How do you grip a surface that is part grease and part charge? This site, on a C-type lysozyme inhibitor domain-containing protein from Cytophagales, mixes aromatic and aliphatic side chains with lysines, arginines and acids. A binder has to cover the oily parts without stranding a charge away from water. Ours is an antibody Fv, and every structure and binding effect here is computed, with nothing measured.

The target: MKKLVIAATLCLLVTAAAAQRRKPCDLFGTVYFVKDKLDADFTVYLEETESFADLVVYREDNALYADQRGVWFVTDRLGLAHYRVYVENIKGRADFTIHYTETRSFAGCN

The starting Fv: VH: QVQLQESGAEVMKPGASVKISCKATGYSSTVPQVEWVKQRPGHGLEWIGEIFYNLPLKYYNEKFKGKATFTADTSSNTAYMQLSSLTSEDSAVYYCARWYEDDQYWGQGTTLTVSS VL: DIELTQSPATLSVTPGDSVSLSCRASQSVGDDLHWYQQKSHESPRLLIKYATELASGIPSRFSGSGSGTDFTLSINSVETEDFGMYFCQQDFTEPYTFGGGTKLEIK

Predicted starting complex, target first:
């Protein structure tokens, strides 16, 4: 009986650690898109309708201005990235959904 | 109904270039991504790569770098693949495909014949 | 690149038979493996996504199993419309790759 309790406790600790890897709609900064899921910090689906997206993203052209939720600077240099992101083709497999906006003030959580 | 419609069959000479189109119809918004696949008799299916229109992002299978070039026209919901410096090895059926609402949709295929 | 090896290359059966088709990956792809059917002169059609999930509109006689490196497509009671080619494909990492295919043909 005591061995089963210890095993259950270890399982809870493992699941809690895994949950800390998700990055919800607070994300901002420098993003690098990776080709391999194992290299990603999180995965996204490209939501086709802005109102259905978890995060509305405005792409900045200067990394210093990617300084609030939903404002991303996309880099082609892995060493500069705050986050590595994999694009999922199926919505149910992604950690969250994004939609790009051309208007900075629309960026943020829905 | 959701469809991917490819351009018609092509017969080309070695050394030429060809541009294959893939038009998405029946979608409520701009298609964000398209993949390209080559099928030769006896060689099965080969993934050429994919384009994400709005990121933007283009991924090419290393085997097709320098052979294939992806572009897109978001206003017409149309993806393009250009194949350059054609040889007989490029004779194949070329498909475009995409995921949509947990299903995958394929174009009807474009047959390319390169006669030496 | 991840190599997918399908076996058998050809499977000859009578309608009503139950069959299993194998796909083996050269390294783990988790559950990022999909199964397609292709009939003569047609585009591929998705049958099974993510190793085990039946695609929309696909009859329940089709099922998938496996994870990691070893995957199986099963057809319970083959019907005449099931004859054709079957391919597996991984999208775990780029470049995405397909298996060589299994031809299901009438005996």
């Amino acid at each position: 009986m005591k061995k089963l309790v210890i095993a259950a406790t270890l399982c809870l600790l493992v699941t809690a650690a895994a949950a800390q890897r998700r990055k919800p709609c607070d994300l901002f900064g420098t993003v690098y898109f990776v080709k391999d899921k194992l290299d990603a910090d999180f995965t996204v689906y490209l939501e086709e309708t802005e109102s259905f997206a978890d995060l509305v993203v405005y792409r900045e052209d200067n990394a210093l201005y990617a300084d609030q939720r939903g404002v991303w600077f996309v880099t082609d240099r892995l060493g500069l990235a705050h986050y590595r992101v994999y694009v999922e083709n199926i919505k149910g497999r992604a950690d969250f959904t994004i939609h790009y906006t051309e208007t900075r003030s629309f960026a943020g959580c829905n | 109904q959701v469809q991917l419609q490819e351009s018609g069959a092509e017969v080309m000479k070695p050394g030429a270039s060809v541009k294959i189109s893939c038009k998405a119809t029946g979608y409520s918004s701009t298609v964000p991504q398209v993949e390209w696949v080559k099928q030769r008799p006896g060689h099965g299916l080969e993934w050429i790569g994919e384009i994400f229109y709005n990121l933007p992002l283009k991924y090419y299978n290393e085997k097709f770098k320098g052979k294939a070039t992806f572009t897109a026209d978001t206003s017409s919901n149309t993806a393009y693949m250009q194949l350059s410096s054609l040889t007989s090895e490029d004779s194949a059926v070329y498909y475009c495909a995409r995921w949509y609402e947990d299903d995958q949709y394929w174009g009807q295929g474009t047959t390319l014949t390169v006669s030496s | 690149d991840i190599e997918l090896t399908q076996s058998p290359a050809t499977l000859s059966v009578t309608p009503g038979d139950s069959v299993s088709l194998s796909c083996r990956a050269s390294q783990s792809v988790g559950d990022d493996l999909h199964w397609y059917q292709q009939k003569s002169h047609e585009s591929p059609r998705l049958l099974i996504k993510y190793a085990t999930e039946l695609a929309s509109g696909i009859p329940s006689r089709f099922s998938g199993s496996g994870s990691g490196t070893d995957f199986t497509l099963s057809i319970n009671s083959v019907e005449t419309e099931d004859f054709g080619m079957y391919f597996c494909q991984q999208d775990f990492t780029e470049p995405y790759t397909f298996g060589g295919g299994t031809k299901l043909e009438i005996k």

Numbering is sequential along each chain. HC and LC mark the antibody's heavy and light chains, and residues without either tag are the target's. The starting design is our first running best.

Is HC Phe52→Arg + HC Tyr59→Lys + LC Thr93→Ile better than the running best, worse, or the same? HC Phe52 packs against the target's Leu46 and Val87, HC Tyr59 touches Lys35 and hydrogen-bonds to Val34's backbone, and LC Thr93 bonds to Asp36. Worse, by prediction, with no reliable pose. Positive charges beside an oily patch and a lysine may be to blame.

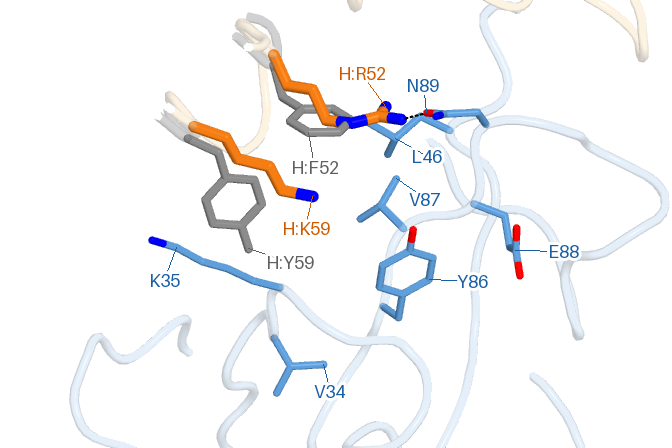
HC Phe52→Arg and HC Tyr59→Lys near Lys35, Leu46 and Val87, with old side chains gray, new ones orange and target residues blue. Throughout, dashed lines are the polar contacts of just the one model drawn; the discussion ignores those that don't recur across predictions.

Would HC Phe52→Trp + HC Leu57→Phe + LC Asp91→Tyr hurt binding? HC Phe52 covers Leu46 and Val87, HC Leu57 rests on Phe33, and LC Asp91 grazes Tyr86. Yes, it's predicted to hurt. The binding geometry becomes uncertain, perhaps because all the replacements are bulkier.

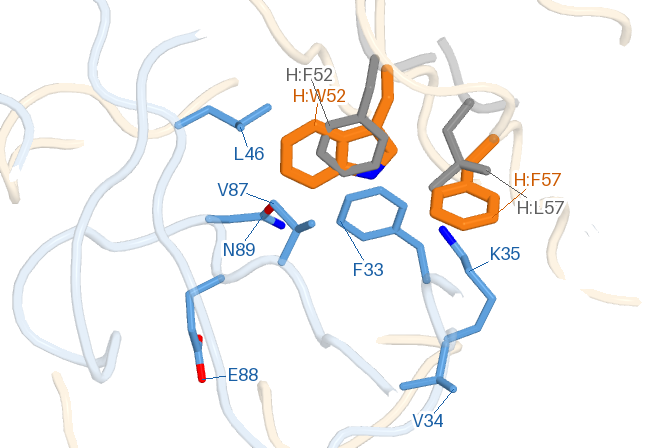
HC Phe52→Trp and HC Leu57→Phe near Phe33, Leu46 and Val87.

Does HC Phe52→Trp + LC Asp31→Ala + LC Tyr96→Phe at least match the running best? Besides HC Phe52's packing, this involves LC Asp31's salt bridge with Arg93 and LC Tyr96's hydrogen bond to Tyr86. No, it's predicted to fall short. No dependable pose emerges, though neither alanine nor phenylalanine could keep those polar links.

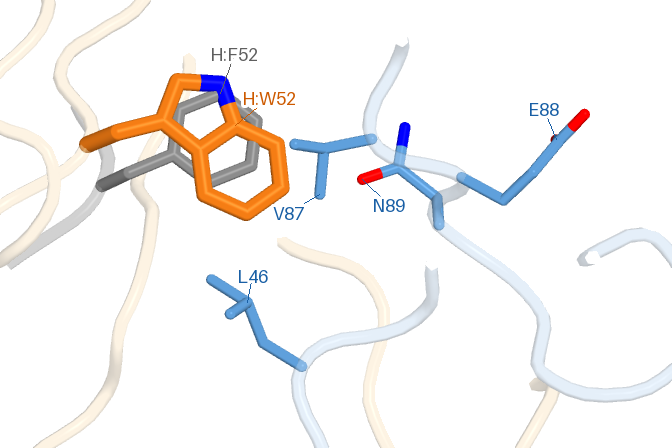
HC Phe52→Trp beside Leu46 and Val87.

Is HC Phe52→Tyr + HC Tyr100→Arg + LC Thr93→Asp likely to be stickier? The originals touch Leu46 and Val87, Glu48, and Asp36, respectively. No, likely less sticky, and its placement is unclear. An acid facing Asp36 could be unwelcome. Every mutant so far replaces HC Phe52, which is suggestive, but none does so alone.

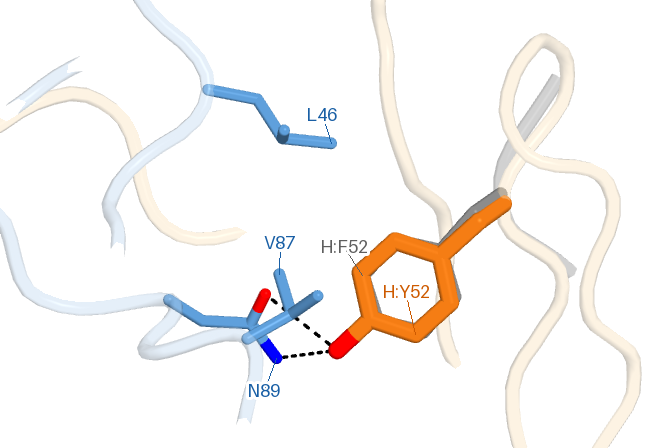
HC Phe52→Tyr beside Leu46, Val87 and Asn89.

Does binding drop with LC Thr93→Val, where the threonine hydrogen-bonds to Asp36? No, predicted binding holds steady. Valine has a similar shape and packs against Asp36, so the hydroxyl seems dispensable.

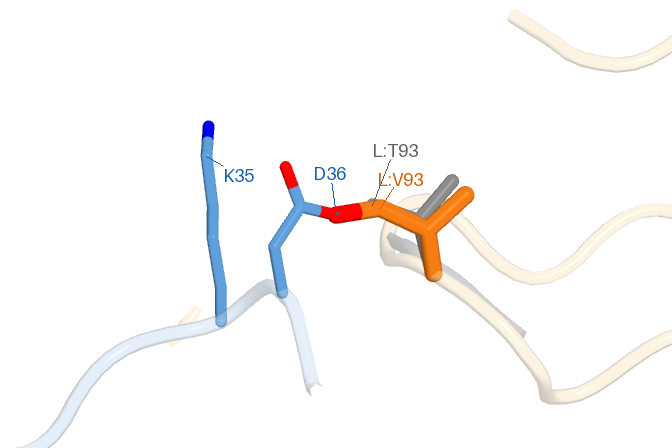
LC Thr93→Val beside Lys35 and Asp36.

Would HC Leu55→Phe + LC Tyr50→Phe + LC Tyr96→Glu make things worse or better? HC Leu55 lies against Phe33, Leu46 and Tyr100, LC Tyr50 against Ile90 and Arg93, and LC Tyr96 bonds to Tyr86. Neither, as modelled. HC Phe55 trades Leu46 for Ile98, LC Phe50 keeps its packing, and LC Glu96 finds no lasting partner. HC Asn54 also loses its backbone bond to Arg59. A level result can hide opposing effects.

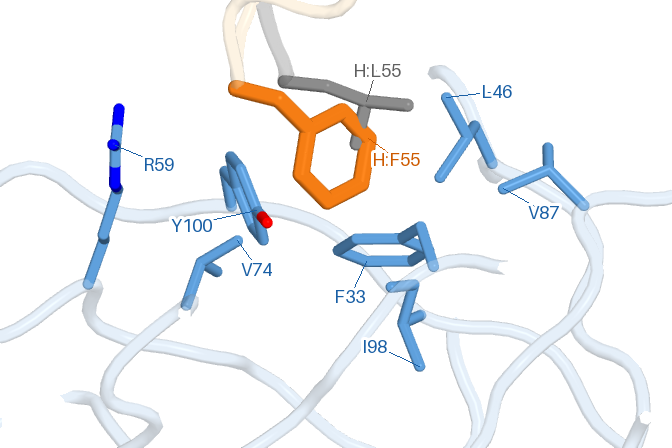
HC Leu55→Phe among Phe33, Leu46, Ile98 and Tyr100.

How does LC Tyr96→Glu compare on its own, giving up the tyrosine's bond to Tyr86? It's predicted to be far better, and becomes the running best. The glutamate has no steady contact here, but LC Tyr50 and LC Asp91 gain hydrogen bonds to Asn89, and LC Asp32 a salt bridge with Arg93. Removing the ring may let these neighbors settle, while the acid may suit nearby Lys35. The previous mutant's other changes, one of which removes LC Tyr50's hydroxyl, apparently cancel this benefit.

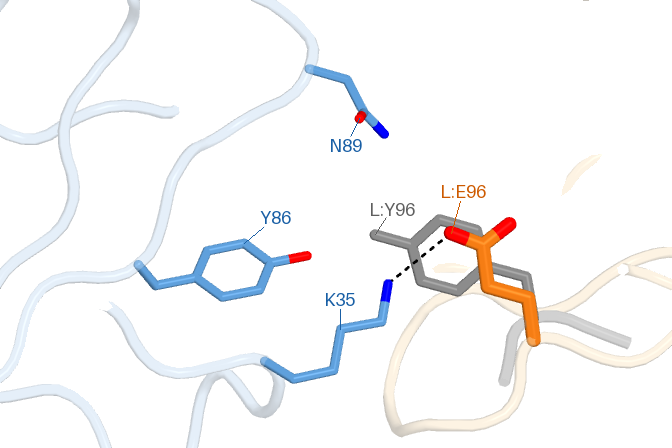
LC Tyr96→Glu near Lys35, Tyr86 and Asn89.

Would HC Pro32→Tyr + HC Trp99→Leu + HC Asp102→Leu hurt? HC Pro32 touches Leu46 and Glu48, HC Trp99 covers Asn89 and Ile90, and HC Asp102 also meets Ile90. Yes, the predicted loss is large, and no convincing pose remains. Replacing a rigid proline or shrinking the broad tryptophan could each disturb the fit.

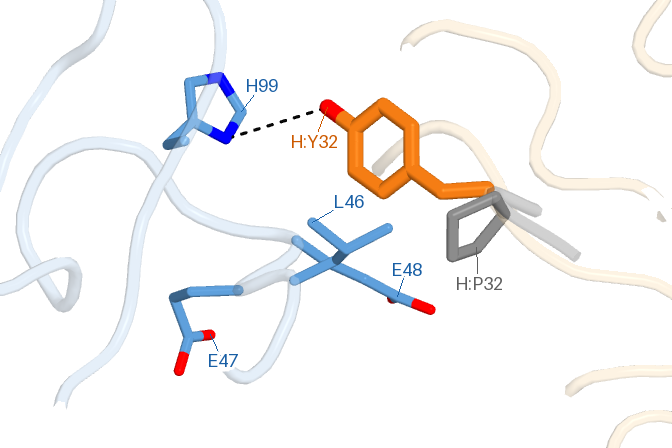
HC Pro32→Tyr near Leu46 and Glu48.

Is HC Leu57→His, replacing the leucine on Phe33, at least as good as the running best? No, it's predicted to fall far short. Histidine still touches Phe33 and adds a hydrogen bond to Tyr100, but the pose shifts. HC Leu55 and HC Tyr59 lose their hold on Phe33, and HC Pro32 leaves Leu46. A polar ring seems to unsettle this oily cluster.

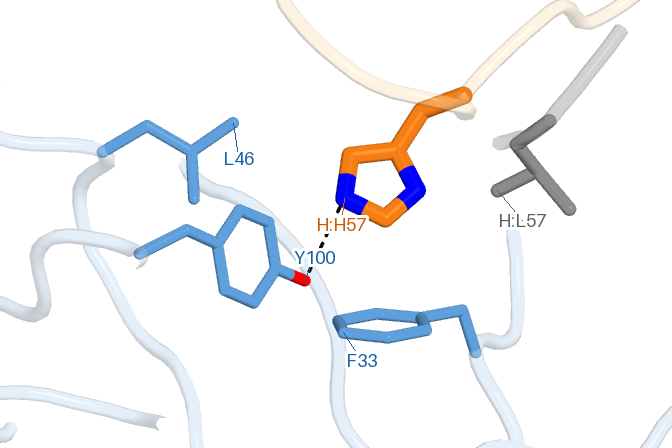
HC Leu57→His with Phe33, Leu46 and Tyr100.

Is LC Gly30→Arg, at a position with no regular target contact, likely to add stickiness? No, binding is likely unchanged. The arginine only brushes Leu38, probably too lightly to matter.

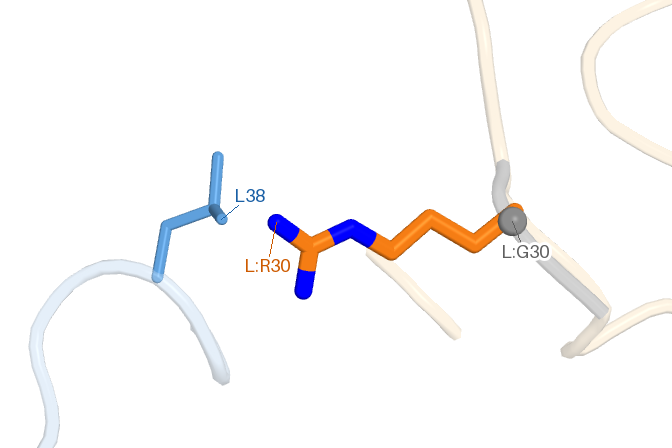
LC Gly30→Arg near Leu38.

Does binding drop with HC Val31→Leu + LC Phe92→Ile + LC Thr93→Lys? HC Val31 has no stable contact, LC Phe92 packs on Leu38, and LC Thr93 now only skims Asp36. No, predicted binding climbs, making this the running best. LC Ile92 retains Leu38 and adds a backbone-to-backbone hydrogen bond with Lys37, LC Lys93 lies against Asp36, and HC Leu31 stays unengaged. Elsewhere, LC Glu53 pairs with Arg93 and LC Asp91 makes a backbone bond to Tyr86, though LC Glu94 nears the like-charged Asp36 and HC Pro32 leaves Leu46. The light-chain loop may sit more snugly, but no single change can claim the gain.

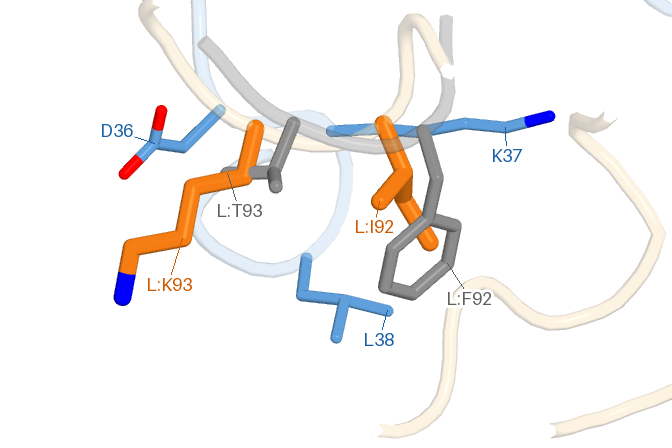
LC Phe92→Ile and LC Thr93→Lys along Asp36, Lys37 and Leu38.

Would HC Glu50→Gln, at a glutamate salt-bridged to Lys35, be worse or better? Far worse, the prediction says. Glutamine merely grazes Asn89, HC Trp47 loses Lys35, and the bonds from LC Tyr50 and LC Asp91 to Asn89 disappear. Since the size hardly changes, the charge is probably what matters.

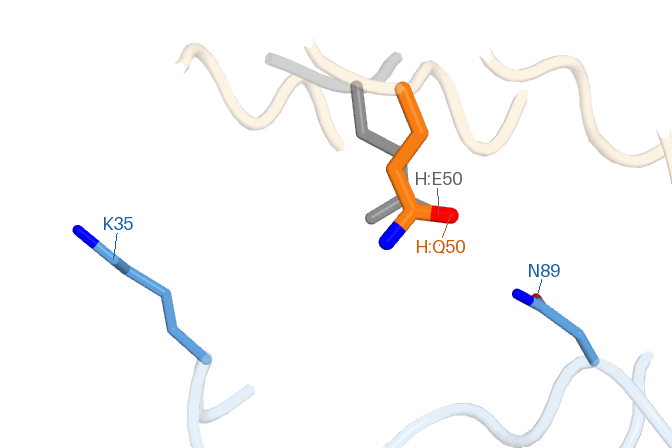
HC Glu50→Gln near Lys35 and Asn89.

Where does HC Asp102→Asn + LC His34→Asp + LC Lys93→Leu stand against the running best? HC Asp102 touches Ile90 and bonds to Lys91's backbone, LC His34 brushes Asn89, and LC Lys93 rests on Asp36. It's predicted to be much worse. HC Asn102 switches its bond to Gly92, LC Asp34 has no steady partner, and LC Leu93 stays on Asp36. New contacts form elsewhere, but the HC Glu50–Lys35 bridge and LC Tyr50–Asn89 bond break, which may explain the loss.

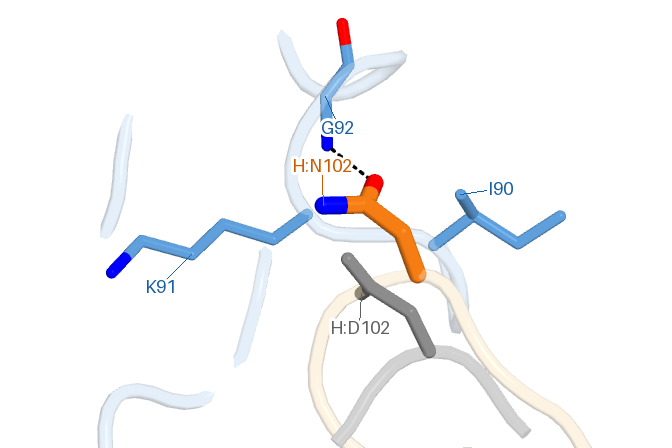
HC Asp102→Asn beside Ile90, Lys91 and Gly92.

Would HC Leu57→Phe + HC Tyr59→His + HC Arg98→Pro hurt? HC Leu57 sits on Phe33, HC Tyr59 bonds to the backbone of Phe33 and Val34, and HC Arg98 pairs with Glu48. Yes, weaker binding is expected. HC Phe57 reaches Val87 too, but HC His59 lets go of Val34 and HC Pro98 abandons Glu48. The light chain's bonds to Asn89 also vanish, and the added packing apparently cannot compensate.

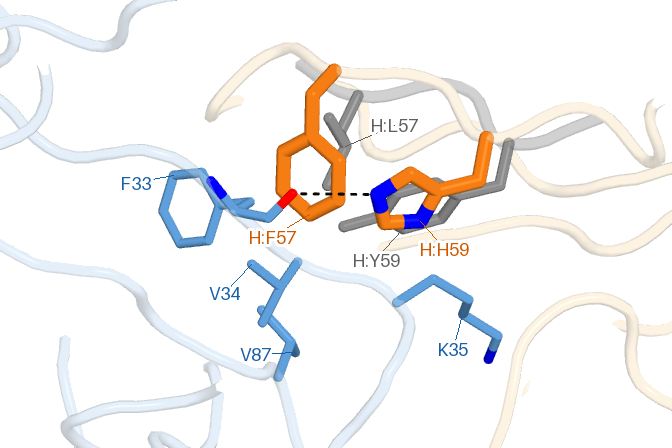
HC Tyr59→His and HC Leu57→Phe with Phe33, Val34, Lys35 and Val87.

Does LC Tyr50→Trp keep pace with the running best? The tyrosine bonds to Asn89 and packs against Ile90 and Arg93. No, it's predicted to fall well behind. Tryptophan keeps the packing but loses the bond, while LC Asp91 releases Asn89 and LC Glu53 releases Arg93. Tyrosine's size and hydroxyl both seem suited to this spot.

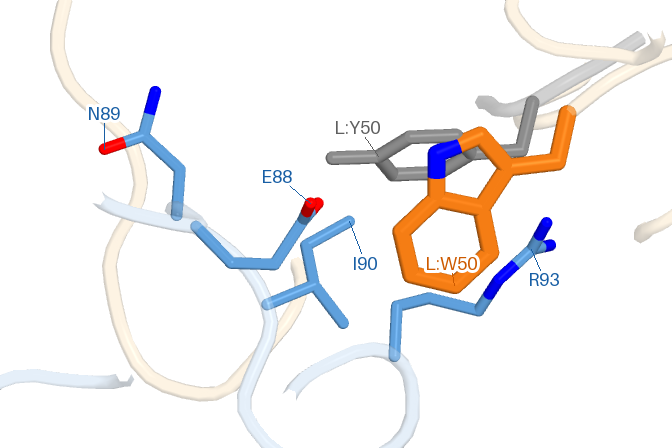
LC Tyr50→Trp beside Asn89, Ile90 and Arg93.

Is HC Phe52→Asn + LC Glu53→Thr + LC Ile92→Ser likely to be stickier? HC Phe52 covers Leu46 and Val87, LC Glu53 pairs with Arg93, and LC Ile92 holds Lys37 and Leu38. No, likely far less sticky. HC Asn52 scarcely reaches Leu46, LC Thr53 loses the salt bridge, and LC Ser92 only skims Asp36 and Lys37. These small polar side chains probably leave too much uncovered.

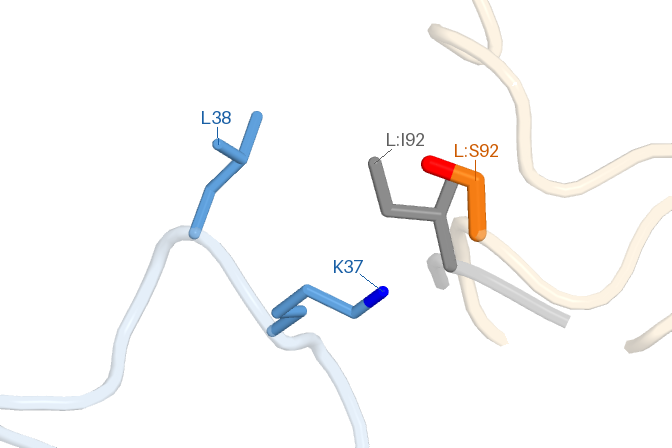
LC Ile92→Ser near Lys37 and Leu38.

The best design overall carries LC Tyr96→Glu plus HC Val31→Leu + LC Phe92→Ile + LC Thr93→Lys. It is predicted to bind far better than the start, with a confidently modelled interface in which LC Glu96 now forms a salt bridge with Lys35.

Its sequence: VH: QVQLQESGAEVMKPGASVKISCKATGYSSTLPQVEWVKQRPGHGLEWIGEIFYNLPLKYYNEKFKGKATFTADTSSNTAYMQLSSLTSEDSAVYYCARWYEDDQYWGQGTTLTVSS VL: DIELTQSPATLSVTPGDSVSLSCRASQSVGDDLHWYQQKSHESPRLLIKYATELASGIPSRFSGSGSGTDFTLSINSVETEDFGMYFCQQDIKEPETFGGGTKLEIK

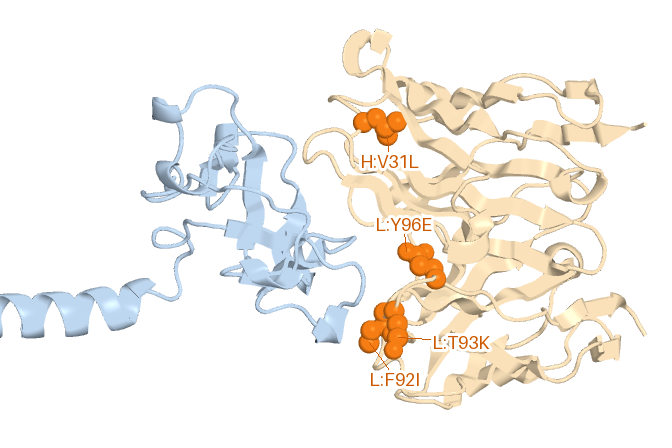
The final complex, target pale blue and binder pale orange, with side chains that differ from the start as orange spheres.

So what does this target want? The predictions favor acids around its positive charges: HC Glu50 and LC Glu96 at Lys35, LC Asp32 at Lys37, and LC Asp31 and LC Glu53 at Arg93. They favor hydrogen bonds to Asn89 from LC Tyr50, LC Asp91 and HC Trp99. Nonpolar side chains suit the oily parts, with HC Phe52, HC Leu55 and HC Leu57 over Phe33, Leu46 and Val87, and LC Ile92 on Leu38. HC Tyr59 along the target's backbone and HC Arg98 at Glu48 look worth keeping, though neither is tested alone.

LC positions 30 and 93 show some tolerance. The clearest things to avoid are neutralizing HC Glu50, putting a polar ring at HC position 57, and enlarging LC Tyr50. Be wary, too, of any new contact that comes at the expense of those around Lys35 and Asn89.